# Shaping a minibinder for ribonuclease HII

A phenylalanine in a surface loop is the landmark of this site on ribonuclease HII from *Mesomycoplasma ovipneumoniae*. Nearby lie the edge of a β-strand and a stretch of mixed hydrophobic and polar side chains. The binder has 64 residues.

Target sequence: MNTPTILYKENMFKLNIEDTLTQYNKILGIDEAGRDCCVRPLVVAGVVLPKNFKSDLINDSKKLLESKREKAYELIIQNAIEYKIEFASAEYVDEFNPKQATRNLMNKIVKEFNDIDLIITDFEPVTSTNIKQLNLIKGDSQSLNVAAASILAKVARD

Starting binder: MKLVLIVEIPPSMSQEDQEKTREKAVKIYEELGADHLIIAPDEEIAELIRKLASKAEIIYLRSN

The predicted pose of the binder on its target:
């Protein structure tokens, strides 16, 4: 691949990336919980929130106390247009390794949603779809839909 | 100072080429100590992200 590159240093910024994606109406956020581990199941969640939905509670998901995370979970369930949660046992993860198991669940969960305009993930790609996708390292700090998926996956696993 | 690496990976690329590009992007991200890595599916989304990062320095990798 011969791709031009422009290399620069960047100032710190924090954003809700959906605010710039206004031509996309049904955005699916996907994230996982438990990829590192052998004791609890691997969980993948997908969430579609209403366009222009805002919540301070969801934006702070990684730093939430367990009780606040459960409140955020309830908020998401009450307001999501669509959400799904998929589980894989520790035995399944052992069979496929954590990376491949995560990708398998992500590929499965995408098929459960309808009419998705754009997928946003916490870096791991969906490999079985032609839907446009945006993969973001630290996606749960940049995308409200991914942050919501992260909360669902984490609460469901616990 | 933040450094944002944006890499364009069109869905039309083979899965093998997508994975190789992703691996290269992660290596560059780590070697440069970048603060963010963004894999965009096309130029349109990459440009929208650049507008949000107007005060950031942007590294843009585009597939041919």
């Amino acid at each position: 691949m011969n791709t031009p590159t422009i290399l620069y240093k960047e100032n710190m910024f924090k954003l809700n990336i959906e605010d710039t994606l206004t031509q996309y109406n049904k955005i699916l956020g996907i994230d996982e919980a438990g990829r590192d581990c052998c004791v609890r199941p691997l969980v993948v969640a997908g969430v579609v929130l209403p366009k222009n939905f805002k919540s301070d509670l969801i934006n702070d998901s990684k730093k939430l106390l367990e009780s606040k995370r459960e409140k955020a979970y309830e908020l998401i369930i009450q307001n999501a247009i669509e959400y799904k949660i998929e589980f894989a046992s520790a035995e399944y993860v052992d069979e496929f390794n954590p990376k491949q198991a995560t990708r398998n669940l992500m590929n499965k969960i995408v098929k459960e949603f309808n009419d998705i305009d754009l997928i946003i993930t916490d870096f791991e790609p969906v490999t079985s779809t032609n839907i446009k996708q945006l993969n973001l390292i630290k996606g749960d700090s940049q995308s409200l839909n991914v942050a919501a998926a992260s909360i669902l996956a984490k609460v469901a696993r616990d | 100072m933040k450094l944002v690496l944006i890499v364009e990976i069109p869905p039309s690329m083979s899965q093998e080429d997508q994975e190789k590009t992703r691996e290269k992007a992660v290596k560059i991200y780590e070697e440069l100590g970048a603060d963010h890595l963004i894999i965009a599916p096309d130029e349109e989304i990459a440009e929208l992200i650049r507008k949000l990062a107007s005060k950031a320095e942007i590294i843009y990798l585009r597939s041919n």

Every structure and outcome here is computed from a predicted interface, and none is measured.

The landmark is the target's Phe123, met by binder residues Arg22, Val26, Leu37 and Ile39. The last two belong to the binder's second strand and form backbone hydrogen bonds with the target's Ile137 and Asn135, respectively. The binder's second helix lies against the target's Ile17, Thr20, Tyr24 and Leu134. Each mutant edits the working design, meaning the best binder so far.

## 1. I39L, A40F, A56Y and E57M

With these four edits, predicted binding moves sharply downward. Binder Leu39 keeps isoleucine's contacts, and Phe40, like alanine, only grazes the target. Loop residue 56 trades the target's Glu10 for Met12, while Met57 loses the target's Lys9. Binder Arg22 and Leu37 also leave Phe123, which may matter, though no single edit can be blamed.

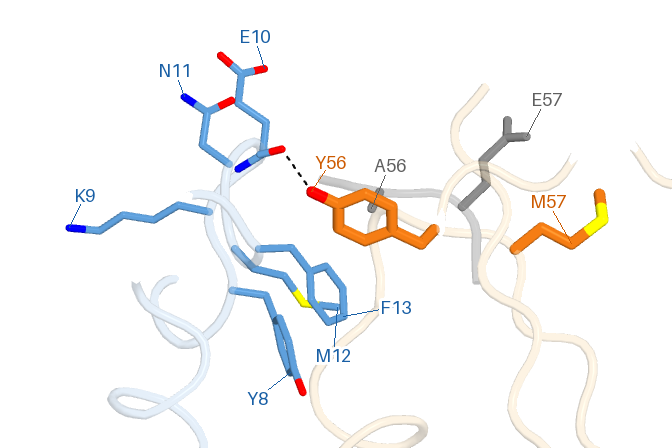
A56Y and E57M beside target residues Tyr8 to Phe13, with old side chains gray, new ones orange and the target's residues blue. Dashes in these pictures mark polar contacts in a single prediction; the discussion ignores those that don't recur across predictions.

## 2. V4T, I38L and I39F

This mutant is predicted to be affinity-lowering. Polar Thr4, in the binder's first strand, loses valine's contact with the target's Phe13. Binder Leu38 and Phe39 keep their predecessors' partners, but the pose shifts, and Arg22 and Leu37 again part from the target's Phe123. Staying hydrophobic may not be enough if a strand's shape changes.

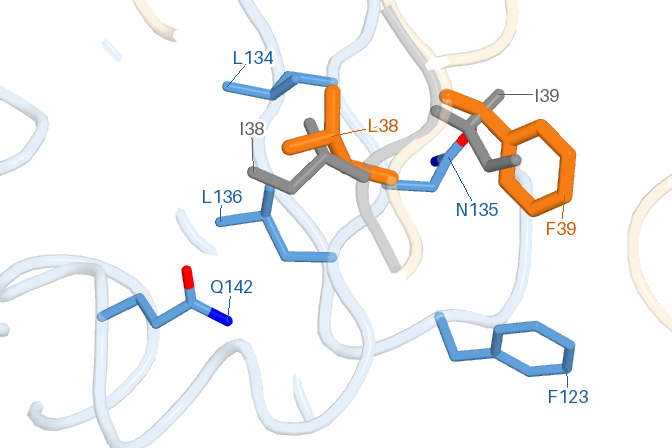
I39F and I38L with the target's Phe123, Leu134, Asn135, Leu136 and Gln142.

## 3. K2F, E44H and I49T

The model suggests that these edits leave affinity lower than before. Binder Phe2 keeps the target's Glu10 and Phe13 but drops Asn11. In the second helix, His44 still hydrogen-bonds to the target's Gln23 but loses glutamate's salt bridge with Lys132. Binder Thr49 brings a hydroxyl to the target's nonpolar Ile17 and Leu134. Either helix edit could plausibly cost binding.

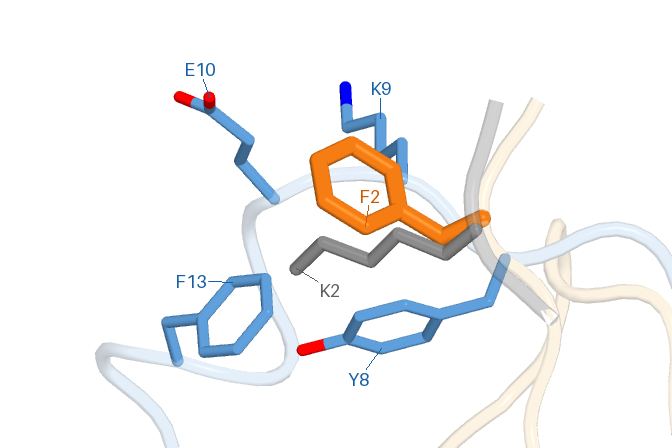
K2F near the target's Tyr8, Lys9, Glu10 and Phe13, with the old binder laid onto the new pose.

## 4. Q15H, I39N, E44K and L52K

This mutant is expected to be a weaker binder than the working design. Binder Asn39 preserves the strand pairing but gives up the target's Phe123. Lys44 reverses a charge, losing both the salt bridge with target Lys132 and the hydrogen bond to Gln23. Binder His15 still bonds to the target's Thr127 backbone, and Lys52 adds the target's Phe13, apparently too little compensation.

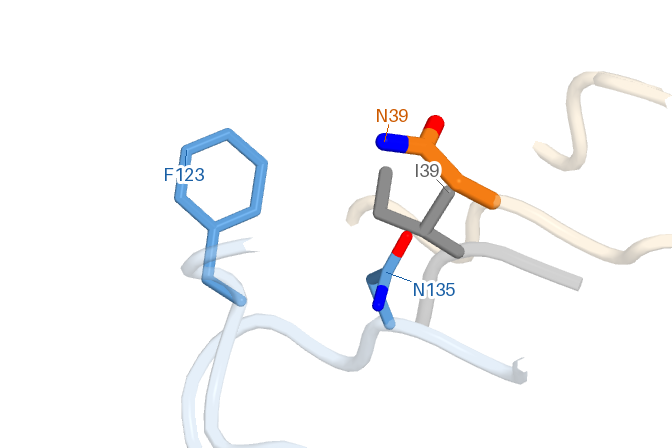
I39N with the target's Phe123 and Asn135.

## 5. L37H

If L37H is tested, it should come out far behind the working design. The binder's leucine rests against the target's Phe123 and Ile137 while its backbone pairs with Ile137. With histidine, the complex cannot be reliably modelled. This lone edit suggests that a polar ring fits poorly between those nonpolar neighbours.

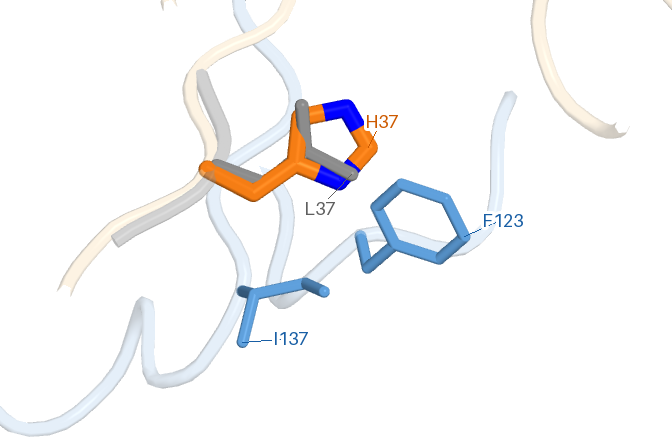
L37H by the target's Phe123 and Ile137, with the mutant laid onto the earlier design's pose.

## 6. K2E, R22L and R62F

This mutant behaves in the model as a severely compromised binder, and no dependable pose emerges. Beforehand, binder Lys2 lies along the target's Glu10, Asn11 and Phe13, Arg22 meets Phe123 and Pro125, and Arg62 is peripheral. Glu2 might repel the target's Glu10, whereas Leu22 would remove a positive charge near the target's Arg103. The cause remains unresolved.

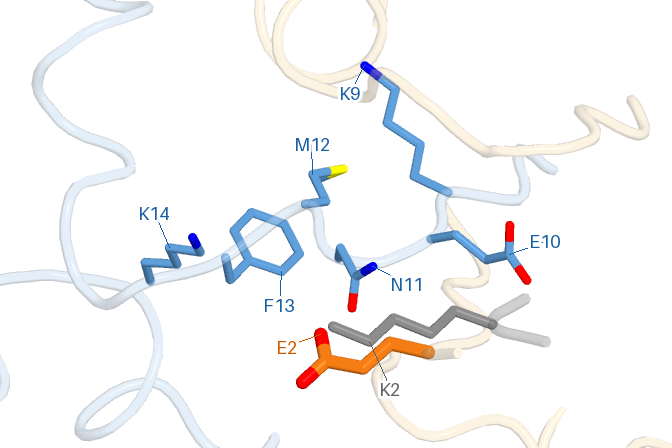
K2E beside target residues Lys9 to Lys14.

## 7. M1Q, E19Q and A40F

Computed binding falls steeply with these edits. Neutral Gln19, in the binder's first helix, forfeits glutamate's salt bridges with the target's Lys99 and Arg103. The pose shifts, and binder Gln15 leaves the target's Thr127. Terminal residue 1 exchanges the target's Lys9 for Leu7, while Phe40 stays marginal. The lost charge is a likely contributor, but Phe40 also appears in mutant 1.

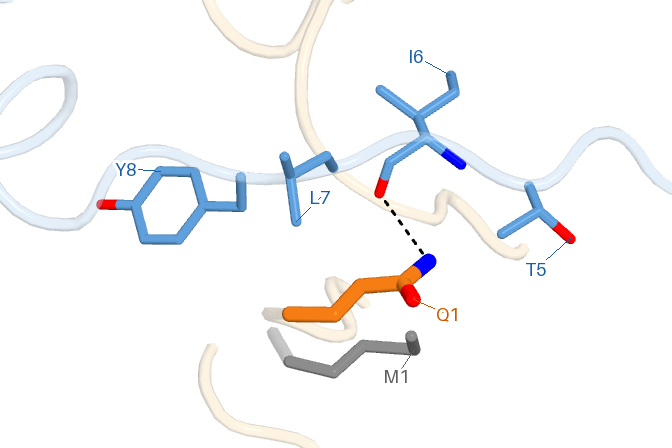
M1Q near target residues Thr5 to Tyr8, with the old binder laid onto the new pose.

## 8. M1H, E19D, L48Y and I58Y

The prediction classes this mutant as affinity-lowering. Binder His1 and Tyr58 have no stable partners, and the shorter Asp19 reaches the target's Arg103 but not Lys99. Tyr48 now meets the target's Gln23, while binder Glu44 loses its hydrogen bond to that residue and Ile45 leaves the target's Leu134. The new ring may crowd the second helix's contacts.

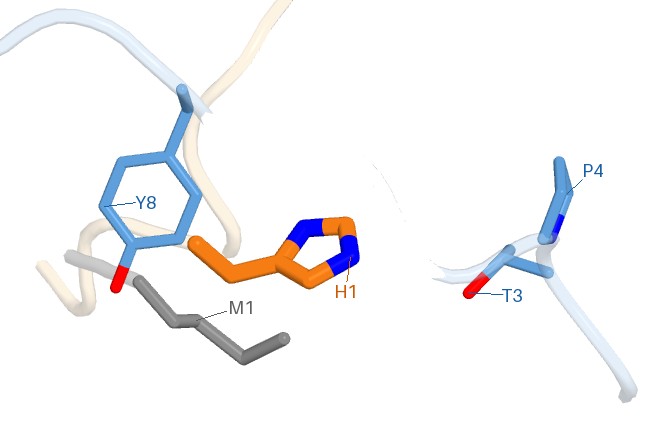
M1H near the target's Thr3, Pro4 and Tyr8, with the old binder laid onto the new pose.

## 9. I45A

The model puts affinity after I45A much lower than before. Isoleucine projects from the binder's second helix onto the target's Tyr24 and Leu134, whereas alanine merely brushes Tyr24. Binder Leu48 and Leu52 gain contacts, but these seem unable to replace the missing hydrophobic bulk.

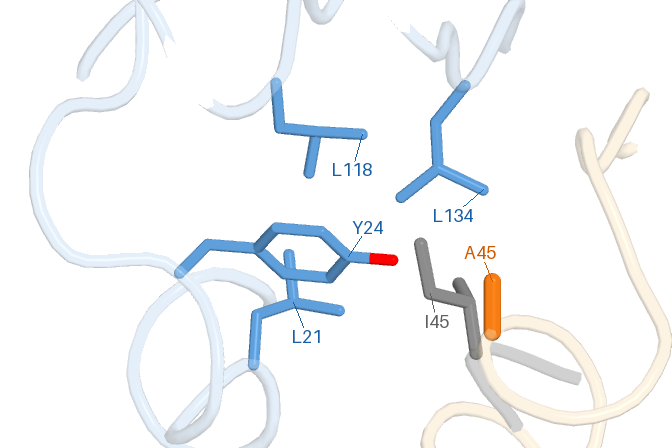
I45A with the target's Leu21, Tyr24, Leu118 and Leu134.

## 10. I28K, I45L and L52Y

This mutant is predicted to be a stronger binder and becomes the working design. Binder Leu45 keeps the target's Tyr24 and Leu134 and adds Lys132. Where Leu52 touches only the target's Thr20, tyrosine also covers Phe13, Asn16 and Ile17 and hydrogen-bonds to Asn16. A ring tipped with a hydroxyl plausibly suits this mixed surface. Position 28 stays away from the target, but the pose shifts and the three edits share the credit.

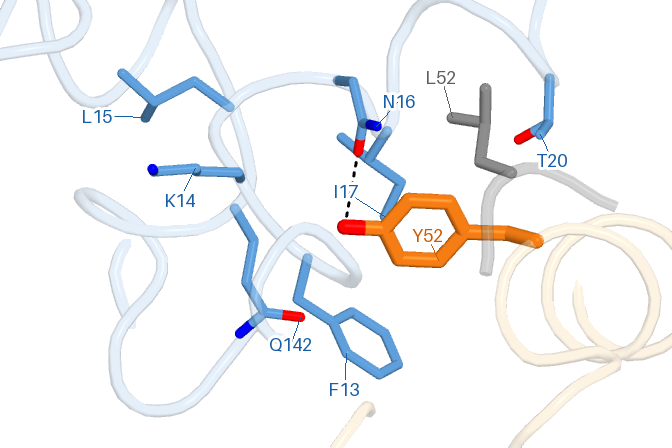
L52Y with target residues Phe13 to Ile17, Thr20 and Gln142.

## 11. D35Y, L37V, I39Q and L48N

In a test, this mutant is expected to trail far behind the working design. Its placement on the target is uncertain, so new contacts cannot be read. Val37 shortens one binder side chain facing the target's Phe123, and Gln39 makes another polar. Asn48 replaces a leucine resting on the target's Leu21, while position 35 only skims Lys138 beforehand. Loss of hydrophobic cover is a reasonable inference.

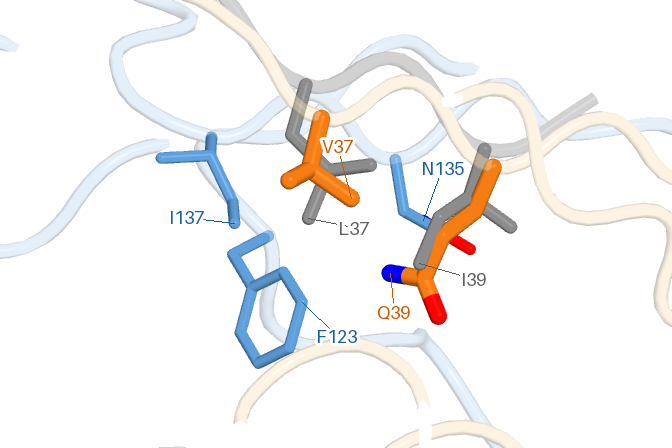
I39Q and L37V with the target's Phe123, Asn135 and Ile137.

## 12. I49M

I49M behaves computationally as an improved binder and is carried forward. Methionine keeps isoleucine's contacts with the target's Ile17 and Leu134 and extends to Leu21. Its longer, flexible side chain probably fills this nonpolar patch more completely. Binder Pro41 also regains contact with the target's Gln133.

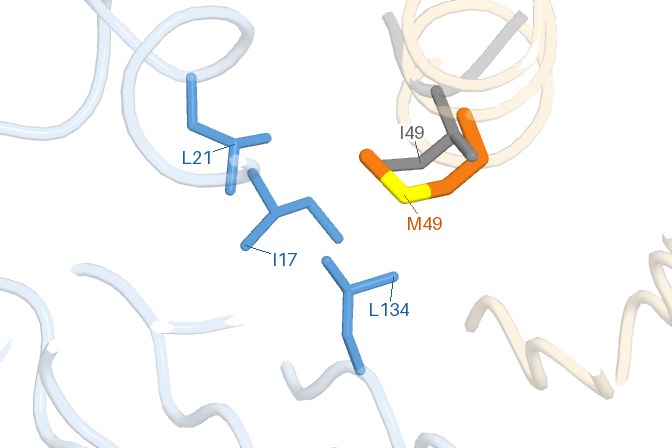
I49M with the target's Ile17, Leu21 and Leu134.

## 13. D35N, H36K, E44W and Y52M

Predicted binding drops far below that of the working design. Binder Asn35 loses a backbone hydrogen bond to the target's Lys138, and Lys36 loses histidine's hydrogen bond to Gln142. Trp44 touches the target's Gln23 but makes neither of glutamate's polar interactions. Met52 retains the target's Ile17 and Thr20 while releasing Phe13 and Asn16. The pose shifts, and the damage may well be cumulative.

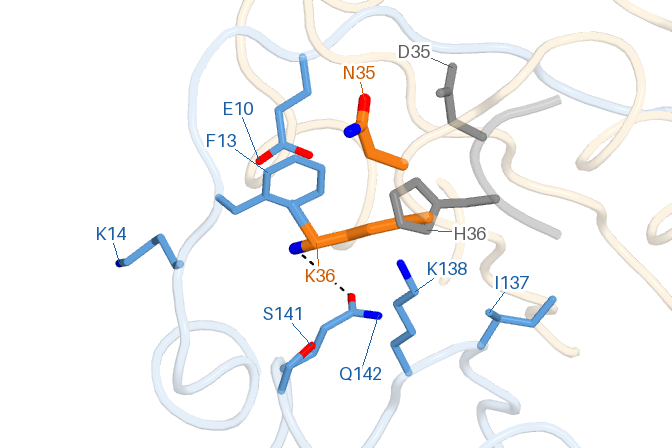
H36K and D35N with the target's Glu10, Phe13, Lys14, Ile137, Lys138, Ser141 and Gln142.

## 14. E19D, H36N, A40V and S63A

This mutant is modelled as affinity-enhancing and becomes the working design. Binder Asp19 keeps the salt bridge with the target's Arg103 but not Lys99. Asn36 preserves the hydrogen bond to the target's Gln142 while shedding Phe13 and Lys138. Binder Val40 hardly meets the target, and Ala63 has no steady partner. These contacts do not explain the gain, although binder Leu37 now sits against the target's Phe123, which may help. Mutant 8 also carries Asp19, so that edit is no guarantee.

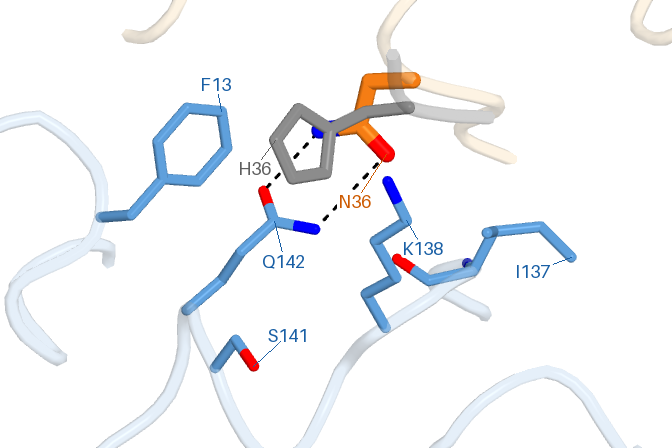
H36N with the target's Phe13, Ile137, Lys138, Ser141 and Gln142.

## 15. L45I, L48F, K51R and Y52D

The model suggests that these second-helix edits leave affinity far lower. In the working design, binder Tyr52 now meets the target's Ile17 and Thr20 and hydrogen-bonds to Gln142. Small, charged Asp52 keeps none of this. The pose shifts, Ile45 loses the target's Tyr24, and Arg51 loses Thr20, although Phe48 adds Gln23. Uncovering the target's helical surface probably outweighs that addition.

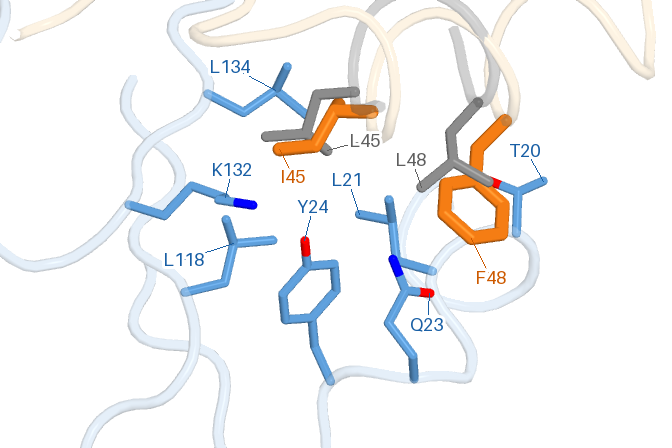
L45I and L48F with the target's Thr20, Leu21, Gln23, Tyr24, Leu118, Lys132 and Leu134.

## 16. K2Q, D19E, T21A and M49I

This mutant is predicted to bind about as well as the working design, which stays in place. Binder positions 2 and 21 have no lasting target contact before or after. Glu19 recovers the salt bridge with the target's Lys99, while Ile49 gives up Leu21. These effects may cancel, or each may be small in this background.

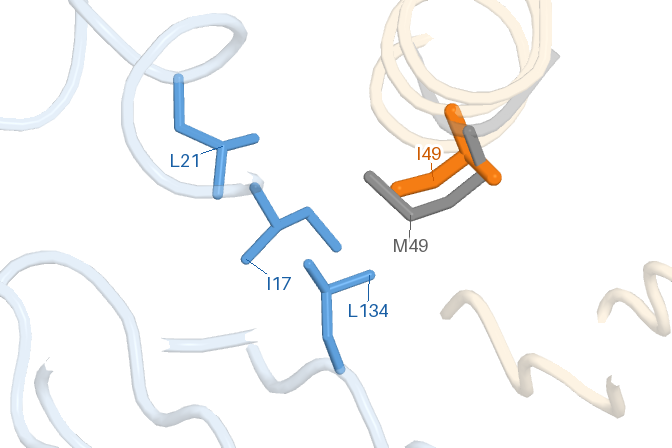
M49I with the target's Ile17, Leu21 and Leu134.

## What the target wants from a binder

The best design is mutant 14, carrying E19D, I28K, H36N, A40V, I45L, I49M, L52Y and S63A. Its interface is confidently modelled, and its predicted binding is far better than the starting binder's.

Final binder: MKLVLIVEIPPSMSQEDQDKTREKAVKKYEELGADNLIIVPDEELAELMRKYASKAEIIYLRAN

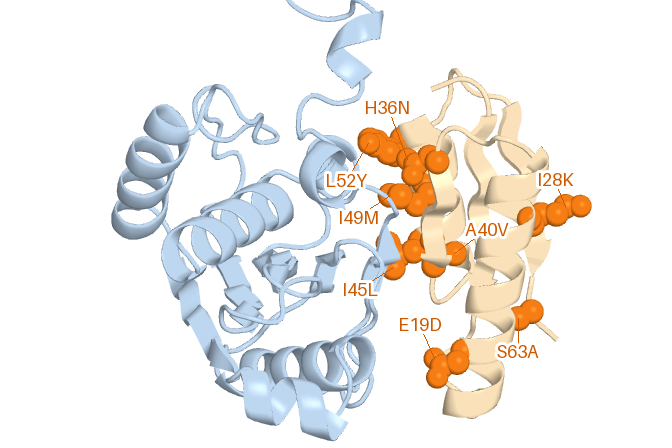
The whole final complex, with the target pale blue, the binder pale orange and side chains that differ from the start shown as orange spheres.

The predictions favor a binder strand paired with the target's Asn135 and Ile137, presenting Leu37 and Ile39 to Phe123. On the binder's second helix, they favor leucine or isoleucine at 45 against the target's Tyr24, and methionine at 49 across Ile17, Leu21 and Leu134, with isoleucine a workable alternative. Tyrosine appears to suit binder position 52, beside the target's Ile17 and Thr20.

Around this core, the models favor an acidic binder residue at 19 for the target's Arg103, glutamate at 44 for Gln23 and Lys132, and a hydrogen-bonding side chain such as asparagine at 36 for Gln142.

The clearest things to avoid, each predicted from a single edit, are histidine at binder position 37 and alanine at 45. Combined edits argue more tentatively against polar residues at 39, phenylalanine at 40, aspartate at 52, and removing the negative charge at 19 or 44.